Scientist: A phenylalanine juts from a helix lined with acidic residues, beside a short strand and a loop. That is our site on the DUF1488 domain-containing protein from Shewanella sp. SNU WT4.

The target sequence is: MAQANARYRACINSAKAAIGASMNQAIIFTDLQQWQAQLQVMVLPVQINGTTLDCHIGLGYLLAGQAMTQDVELINAAFDAKRFDIEDELEQIIEALGGEIDAPICLE

The starting minibinder is: SLEEMSERELSELLARLVREFRKAKDKDTVITIAKQIRRVRRALMHKVQAAGGDPEIIEKLEATHRYVNQQLFERMNQ

Computed backbone of the complex, before any changes:
Amino acid sequence: MAQANARYRACINSAKAAIGASMNQAIIFTDLQQWQAQLQVMVLPVQINGTTLDCHIGLGYLLAGQAMTQDVELINAAFDAKRFDIEDELEQIIEALGGEIDAPICLE
Amino acid sequence: SLEEMSERELSELLARLVREFRKAKDKDTVITIAKQIRRVRRALMHKVQAAGGDPEIIEKLEATHRYVNQQLFERMNQ
Repeated sequence: MAQANARYRACINSAKAAIGASMNQAIIFTDLQQWQAQLQVMVLPVQINGTTLDCHIGLGYLLAGQAMTQDVELINAAFDAKRFDIEDELEQIIEALGGEIDAPICLE
Repeated sequence: SLEEMSERELSELLARLVREFRKAKDKDTVITIAKQIRRVRRALMHKVQAAGGDPEIIEKLEATHRYVNQQLFERMNQ
């Protein structure tokens, strides 16, 4: 738990909001998410103003309030159950960053 | 506040936003409405899940979600 949270905070620290470069961003979420066991994240490709970036959704986020598991079917089900939360939260992060994103966007 | 709205009120708001999404012509308006739809859809799914998670209602919300995402992709990428 503590190790996973530190990893996700490092992802957030490497992404910076572009102060003064605010614009209405075209964010298109895909359904091409894939579990990456080595990274312990679901990787969701998202198109932002025509450029595709990977978003990382941590296992701790997906399984919050549930027993920890490595069963891919249960992890995929957790993602599907939280898809609308994930999309809305990612959108808020992307809007705060202001359009210049050169690191994976993370949810933990 | 969306969280204070009932399931019925959120469903009606979602339907109205989808109609406005289909009518919108300029990209900025389309993007703005899509953001509003995501927020309303999140709140509505929470209400549906709290009421027992009726699978038929959840599938309808997921179908609307797929429709909006496909339309947004088509409009932004021509």

Colleague: That phenylalanine is the target's Phe84, and the binder faces the site with its second and third helices. The structures and effects we discuss all come from prediction, with no binding measured.

Scientist: Each change is made to the best design so far and judged against it, beginning with the starting binder. Does p.Asp28Gly bind better or worse?

Colleague: Neither; the prediction is about the same. This second-helix residue hydrogen-bonds to the target's Asn24 through the backbone, and glycine keeps that bond, so the side chain seems dispensable. The starting design stays.

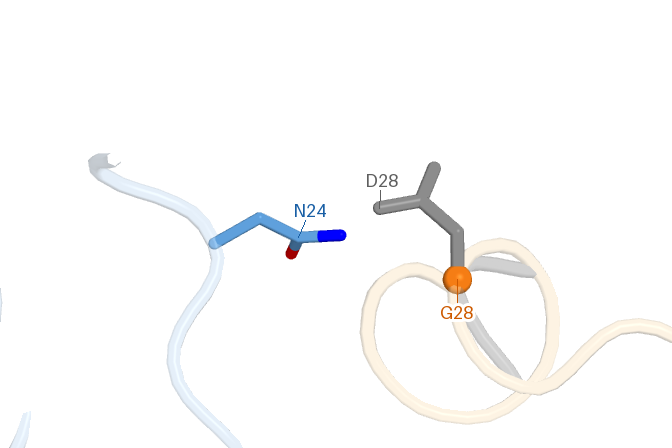
Position 28 with p.Asp28Gly beside target Asn24, with the old side chain gray, the new one orange and target residues blue. Only one of the repeated predictions is pictured each time, with dashes for its possible hydrogen bonds; a bond that most other predictions lack is treated as absent in the text.

Scientist: Does binding get worse or better with p.His46Phe?

Colleague: Much worse, most likely. On the second helix, His46 rests against the target's Asp85 and hydrogen-bonds to it. Phenylalanine has a ring but no polar atoms to offer a carboxylate, and it makes no lasting contact. The binder's Arg42 also loses its salt bridge to target Glu89.

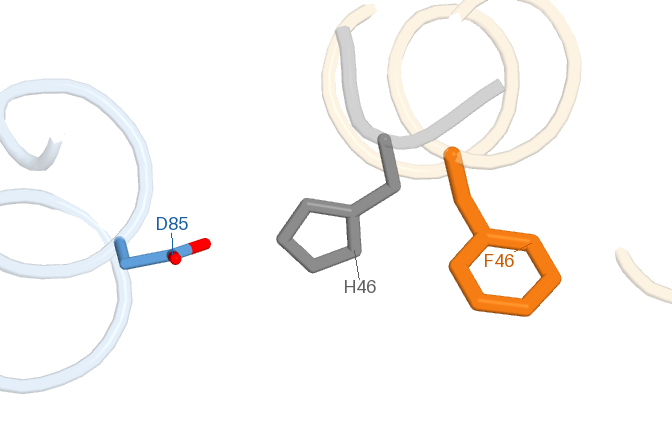
The p.His46Phe change beside target Asp85.

Scientist: How does p.Arg38Gln with p.His46Ile affect recognition of the target?

Colleague: Predicted recognition suffers badly. From the middle of the second helix, Arg38 reaches the target's Ile27 backbone, Phe29 ring and Glu91 carboxylate. The shorter, neutral glutamine holds none of them, and isoleucine gives up target Asp85. Either loss could account for the result.

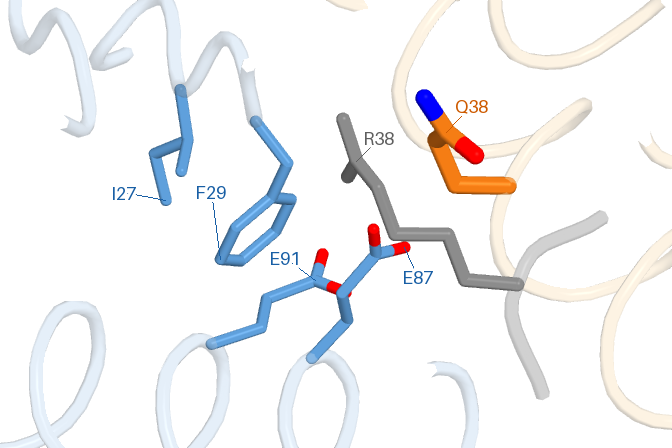
The p.Arg38Gln change with target Ile27, Phe29, Glu87 and Glu91.

Scientist: Should I expect p.Met76Ile to boost binding?

Colleague: No, expect essentially no change. Near the end of the third helix, methionine and isoleucine both cover the target's Ala26 and Ile28, so either hydrophobic shape appears to serve. Met76 stays.

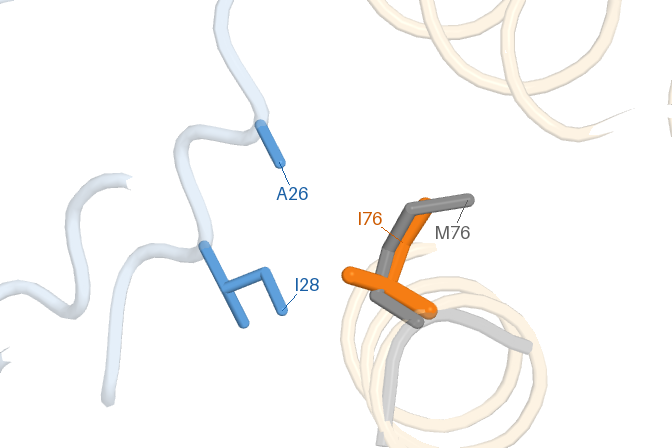
The p.Met76Ile change with target Ala26 and Ile28.

Scientist: Is p.Asn69Tyr with p.Leu72Asn favourable for binding?

Colleague: No, it is predicted to be very unfavourable. These third-helix residues face the target's strand, where Asn69 hydrogen-bonds to the Phe29 backbone and Leu72 lies against Ile28. The variant can't be placed reliably. Replacing a small amide with a bulky ring could be responsible, as could putting a polar group against isoleucine.

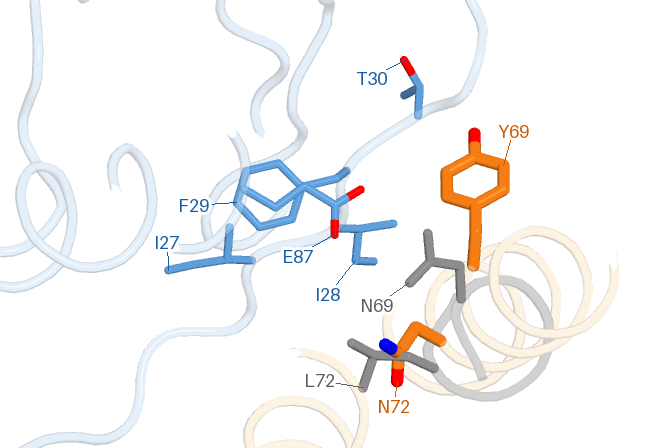
The p.Asn69Tyr and p.Leu72Asn changes near target Ile27, Ile28 and Phe29.

Scientist: Would p.Thr32Asn with p.Leu61Val bind better or worse?

Colleague: Worse; predicted binding drops. Thr32, on the second helix, hydrogen-bonds to the target's Asn24, which asparagine only grazes. On the third helix, the smaller valine still meets target Phe84. The missing hydrogen bond is a plausible cause, but the changes can't be separated.

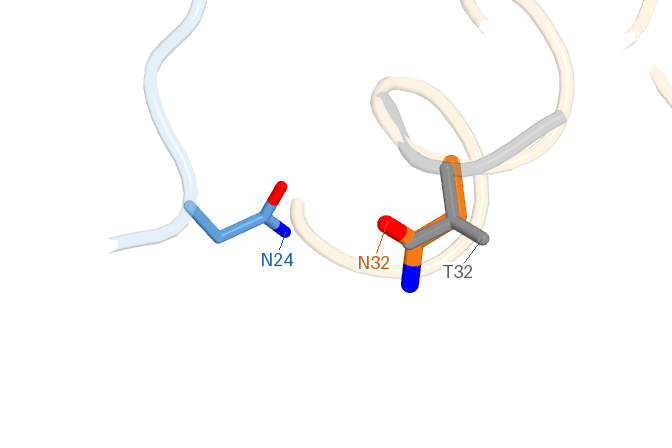
The p.Thr32Asn change beside target Asn24.

Scientist: Which way does binding go with p.Arg41Leu and p.His65Asp?

Colleague: Better, most likely, and this becomes the best design so far. On the second helix, leucine keeps Arg41's contact with target Phe84 but drops its salt bridge to Glu87. On the third, aspartate also touches Phe84, but replaces histidine's hydrogen bond to Glu87 with a nearby like charge.

Scientist: How can that help?

Colleague: The contacts don't fully explain it. Leucine may suit the aromatic ring, and the binder's Asn69 and Phe73 now lean on target Phe29 and Gln47, respectively. Neither change can take the credit alone.

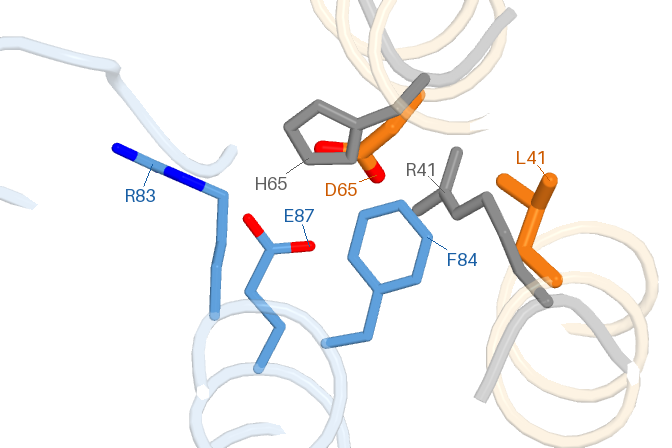
The p.Arg41Leu and p.His65Asp changes with target Arg83, Phe84 and Glu87.

Scientist: What do p.Arg38Met and p.Asn69Leu together do to recognition?

Colleague: Recognition suffers greatly in the prediction, and no dependable binding arrangement emerges. The original side chains both hydrogen-bond to the target's strand backbone, and Arg38 also pairs with target Glu91. Hydrophobic replacements can do neither job, which may leave the strand unanchored.

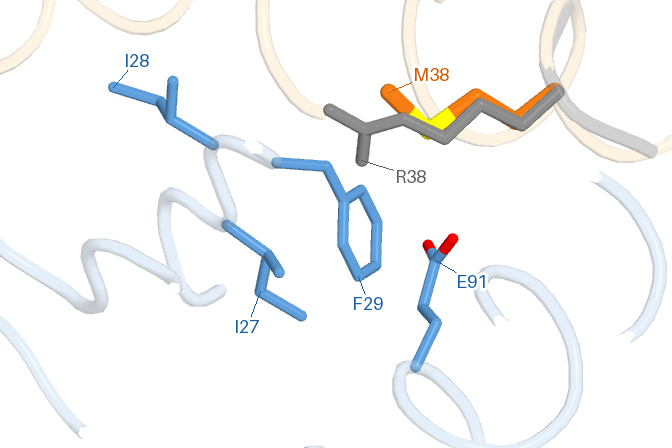
The p.Arg38Met change overlaid on the earlier pose, with target Ile27, Phe29 and Glu91.

Scientist: Is a boost likely from p.Arg42Tyr with p.Met76Lys?

Colleague: No, expect a steep decline. Arg42, on the second helix, forms salt bridges with the target's Asp85 and Asp88, while Met76 covers target Ala26. The variant finds no convincing position. Tyrosine removes a charge from an acidic patch and lysine adds one at a hydrophobic spot, so either might be to blame.

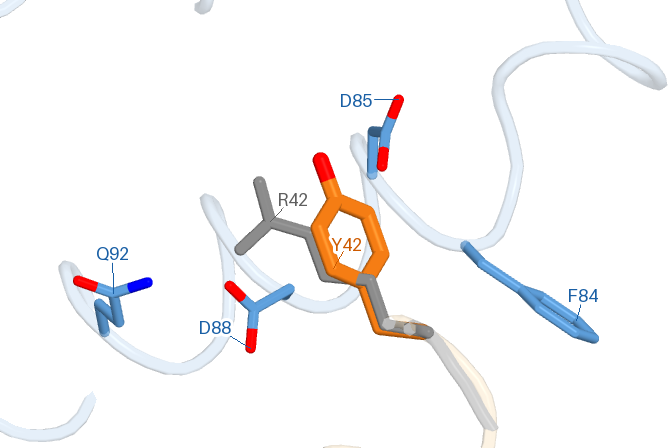
The p.Arg42Tyr change overlaid on the earlier pose, with target Phe84, Asp85 and Asp88.

Scientist: Is p.Ser1Asp a favourable change?

Colleague: Yes, it is predicted to be favourable, and it is carried forward. Neither residue at the binder's N-terminus holds on to the target. The binder's Arg42 regains contact with target Phe84, Asp85 and Glu89, though why is unclear. Aspartate can stabilise the start of a helix, but that is only a guess here.

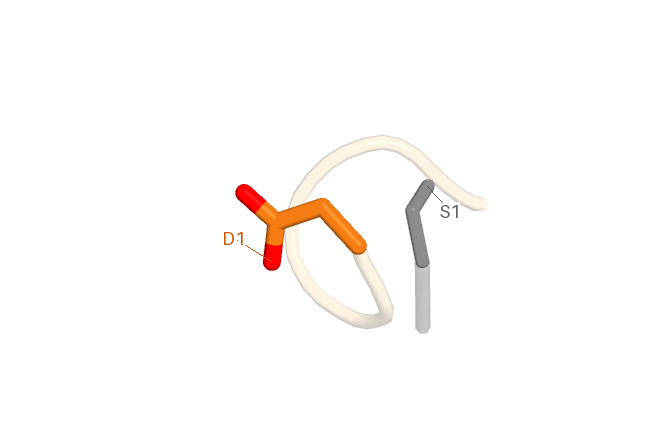
The p.Ser1Asp change, with no target residue close enough to draw.

Scientist: If I order p.Ile31Tyr, should it bind better or worse?

Colleague: Worse; computed binding drops sharply. The binder's Ile31, on the second helix, nestles against the target's Asn24, Gln25 and Ala26. Tyrosine keeps Ala26 and hydrogen-bonds to the target's Ile27 backbone, but the binder shifts, and its Asp28 and Thr32 both let go of Asn24. The ring is probably too large for this loop.

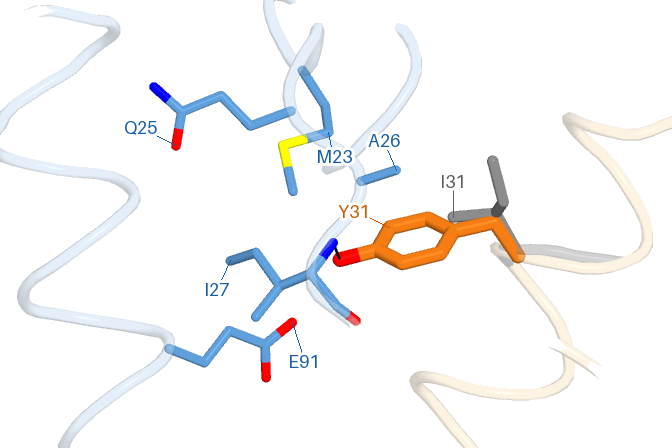
The p.Ile31Tyr change with the old binder overlaid on the new pose, near target Gln25, Ala26 and Ile27.

Scientist: Does binding get worse or better with p.Lys35Tyr?

Colleague: Far worse, most likely. One turn further along, Lys35 hydrogen-bonds to the target's Asn24 and Gln25 backbone, lies along Glu91 and forms a salt bridge with Glu95. With tyrosine, the binder's placement becomes uncertain. Spanning both loop and acidic helix seems to need a flexible, positive side chain.

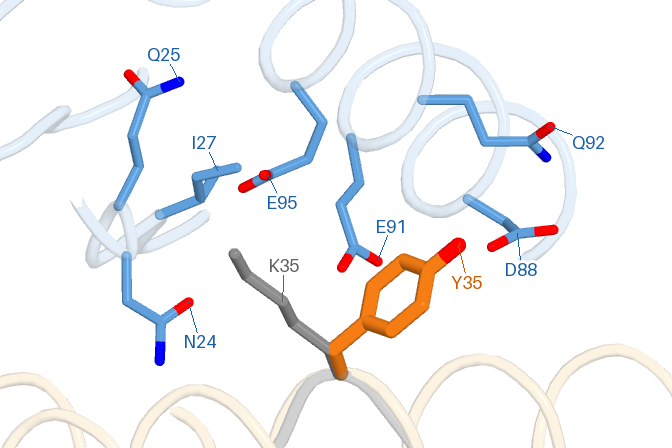
The p.Lys35Tyr change overlaid on the earlier pose, with target Asn24, Gln25, Glu91 and Glu95.

Scientist: What is the effect of p.Arg38Phe on recognition?

Colleague: Modelled recognition suffers severely, with no trustworthy fit. Phenylalanine could in principle sit against target Phe29, but it can't supply arginine's bonds to the Ile27 backbone and Glu91. This change stands alone, so it shows directly that the prediction is sensitive to position 38.

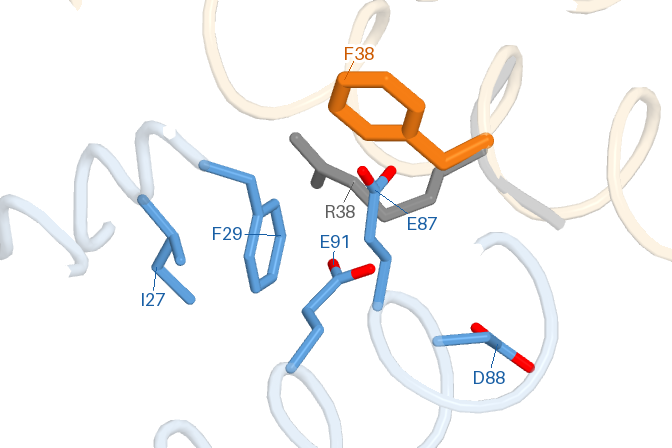
The p.Arg38Phe change overlaid on the earlier pose, with target Ile27, Phe29 and Glu91.

Scientist: Should I expect a boost from p.Met45Leu with p.Leu61Ser?

Colleague: No, expect a large decline. These positions flank target Phe84 from the second and third helices, and both replacements still touch it. Small, polar serine probably buries the ring less well, though leucine may contribute too. The binder's Gln49 also loses a hydrogen bond to the target's Ala81 backbone.

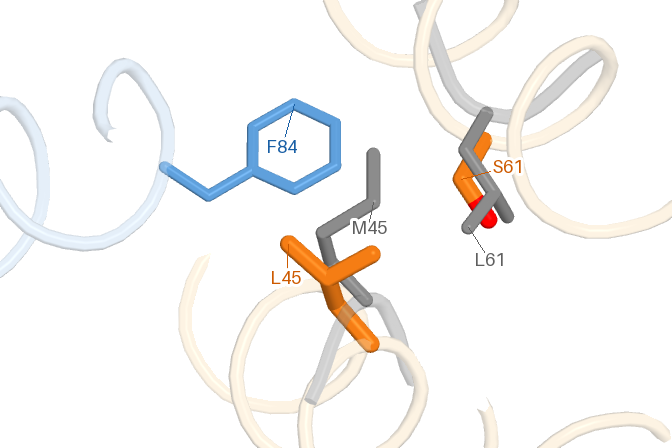
The p.Met45Leu and p.Leu61Ser changes around target Phe84.

Scientist: Would you call p.Arg38Ile with p.Asn69Phe favourable?

Colleague: No, strongly unfavourable by prediction. The complex has no well-defined arrangement. Neither replacement can hydrogen-bond to the backbone of target Ile27 or Phe29, or pair with Glu91, which suggests that hydrophobic bulk is no substitute along this strand.

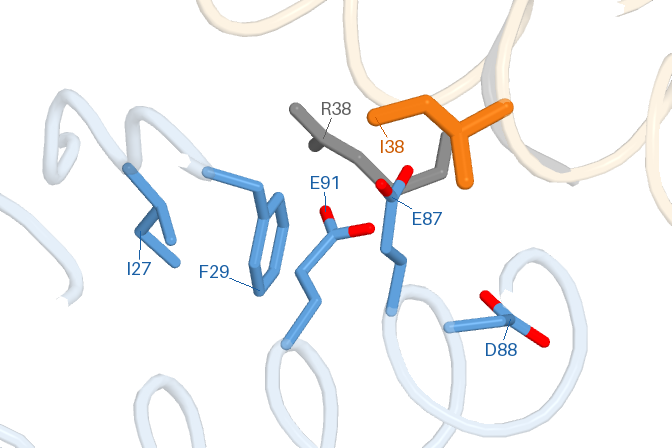
The p.Arg38Ile change overlaid on the earlier pose, with target Ile27, Phe29 and Glu91.

Scientist: Does p.Asn69Asp bind better or worse?

Colleague: Worse; predicted binding falls a long way. Aspartate is nearly asparagine's shape, yet it loses hold of target Phe29. The binder shifts, and its Arg38 parts from target Glu91. The amide probably donates a hydrogen bond to the backbone, which neither a carboxylate nor the earlier replacements could reproduce in the same place.

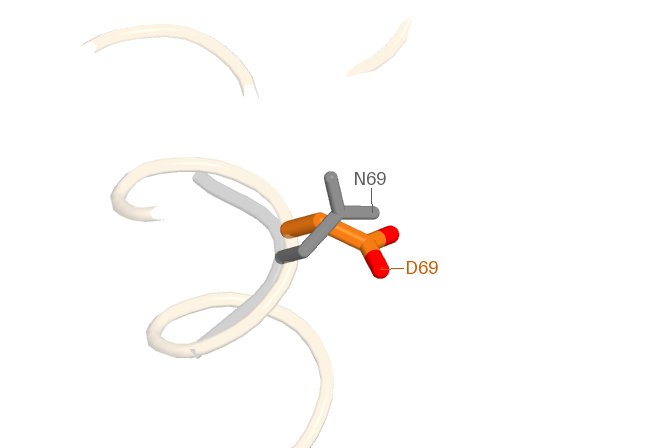
The p.Asn69Asp change with the old binder overlaid on the new pose and no target residue close enough to draw.

Scientist: Is binding worse or better with p.Glu62Leu?

Colleague: Better, most likely, so it joins the best design so far. On the third helix, glutamate only brushes target Phe84, whereas leucine settles against Asp80, Arg83 and Phe84. It plausibly extends the hydrophobic cover while removing a negative charge near an acidic surface. New salt bridges also link binder Arg39 to target Glu91 and binder Asp65 to target Arg83.

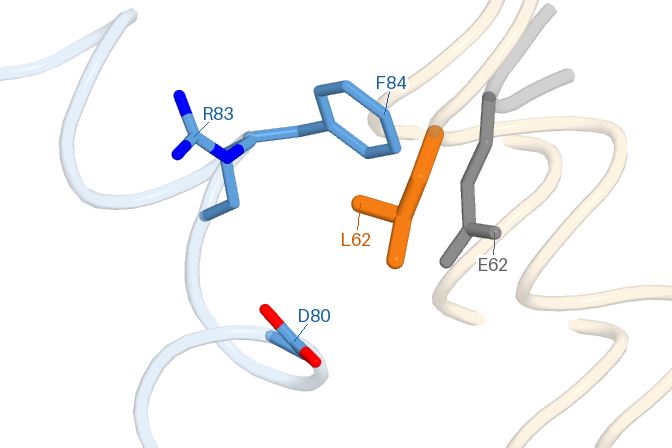
The p.Glu62Leu change with target Asp80, Arg83 and Phe84.

Scientist: How does p.Asp65Arg affect recognition?

Colleague: Predicted recognition suffers. Arginine gains salt bridges to the target's Asp31 and Glu87, plus hydrogen bonds to its Phe29 and Thr30 backbone. But it puts a like charge beside target Arg83, which aspartate pairs with, and the binder's Leu62 loses touch with Asp80 and Arg83. Those costs apparently outweigh the added bonds.

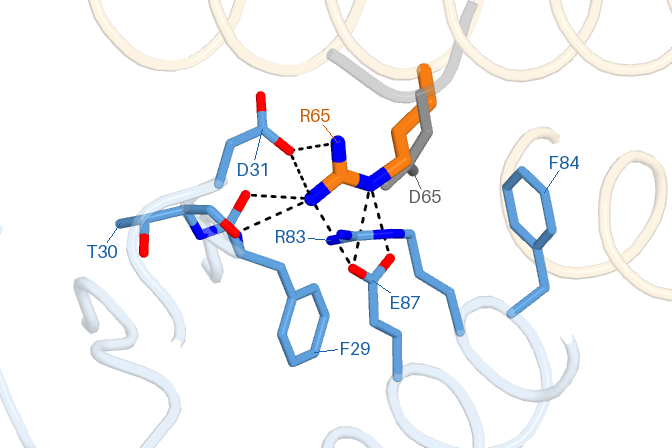
The p.Asp65Arg change with target Phe29, Thr30, Asp31, Arg83 and Glu87.

Scientist: Should p.Lys35Ile with p.Met45Val boost binding?

Colleague: No, expect a major decline, with no credible docking position. Isoleucine can't make lysine's bonds to target Asn24 and Glu95, and valine has less reach than methionine toward target Phe84. The result echoes tyrosine at position 35, although valine may share the responsibility.

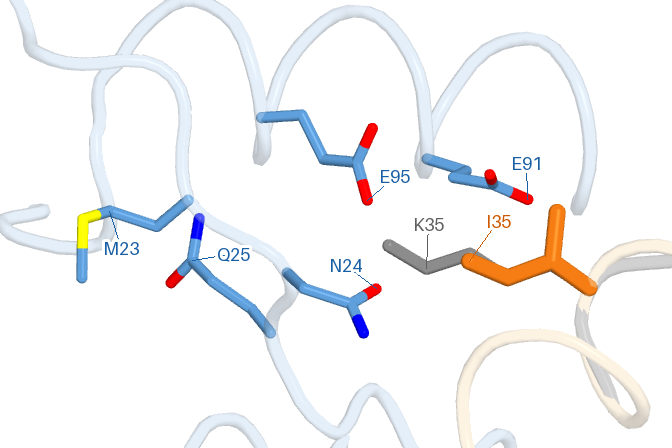
The p.Lys35Ile change overlaid on the earlier pose, with target Asn24, Glu91 and Glu95.

Scientist: Which design is best overall?

Colleague: The one carrying p.Ser1Asp, p.Arg41Leu, p.Glu62Leu and p.His65Asp. It is predicted to bind far better than the starting binder, with a confidently modelled interface.

Its sequence is: DLEEMSERELSELLARLVREFRKAKDKDTVITIAKQIRRVLRALMHKVQAAGGDPEIIEKLLATDRYVNQQLFERMNQ

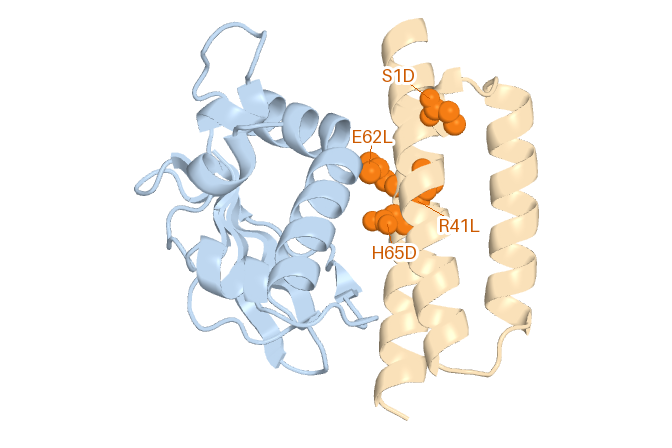
The whole final complex, with the target pale blue, the binder pale orange and side chains that differ from the start as orange spheres.

Scientist: So what does this target want from a binder?

Colleague: The predictions favour a hydrophobic collar around target Phe84, made by the binder's Leu41, Met45, Leu61 and Leu62. The surrounding acids suit long, positive side chains: binder Lys35 for Glu95, Arg38 for Glu91, and Arg42 for Asp85 and Asp88, with His46 hydrogen-bonding to Asp85. Target Arg83 is the exception, and beside it aspartate fares better than arginine at binder position 65.

Along the target's strand and loop, they favour the binder's Asn69 amide at the Phe29 backbone, compact Ile31 and Thr32 by Asn24, and hydrophobic Leu72, Phe73 and Met76 over Ile28 and Ala26. Positions 28 and 76 show some tolerance.

Scientist: And what should I avoid?

Colleague: The predictions argue against aromatic replacements at binder positions 31, 35, 38 and 46, and against an acid at 69. Shrinking the collar also looks risky, though that evidence comes only from paired changes.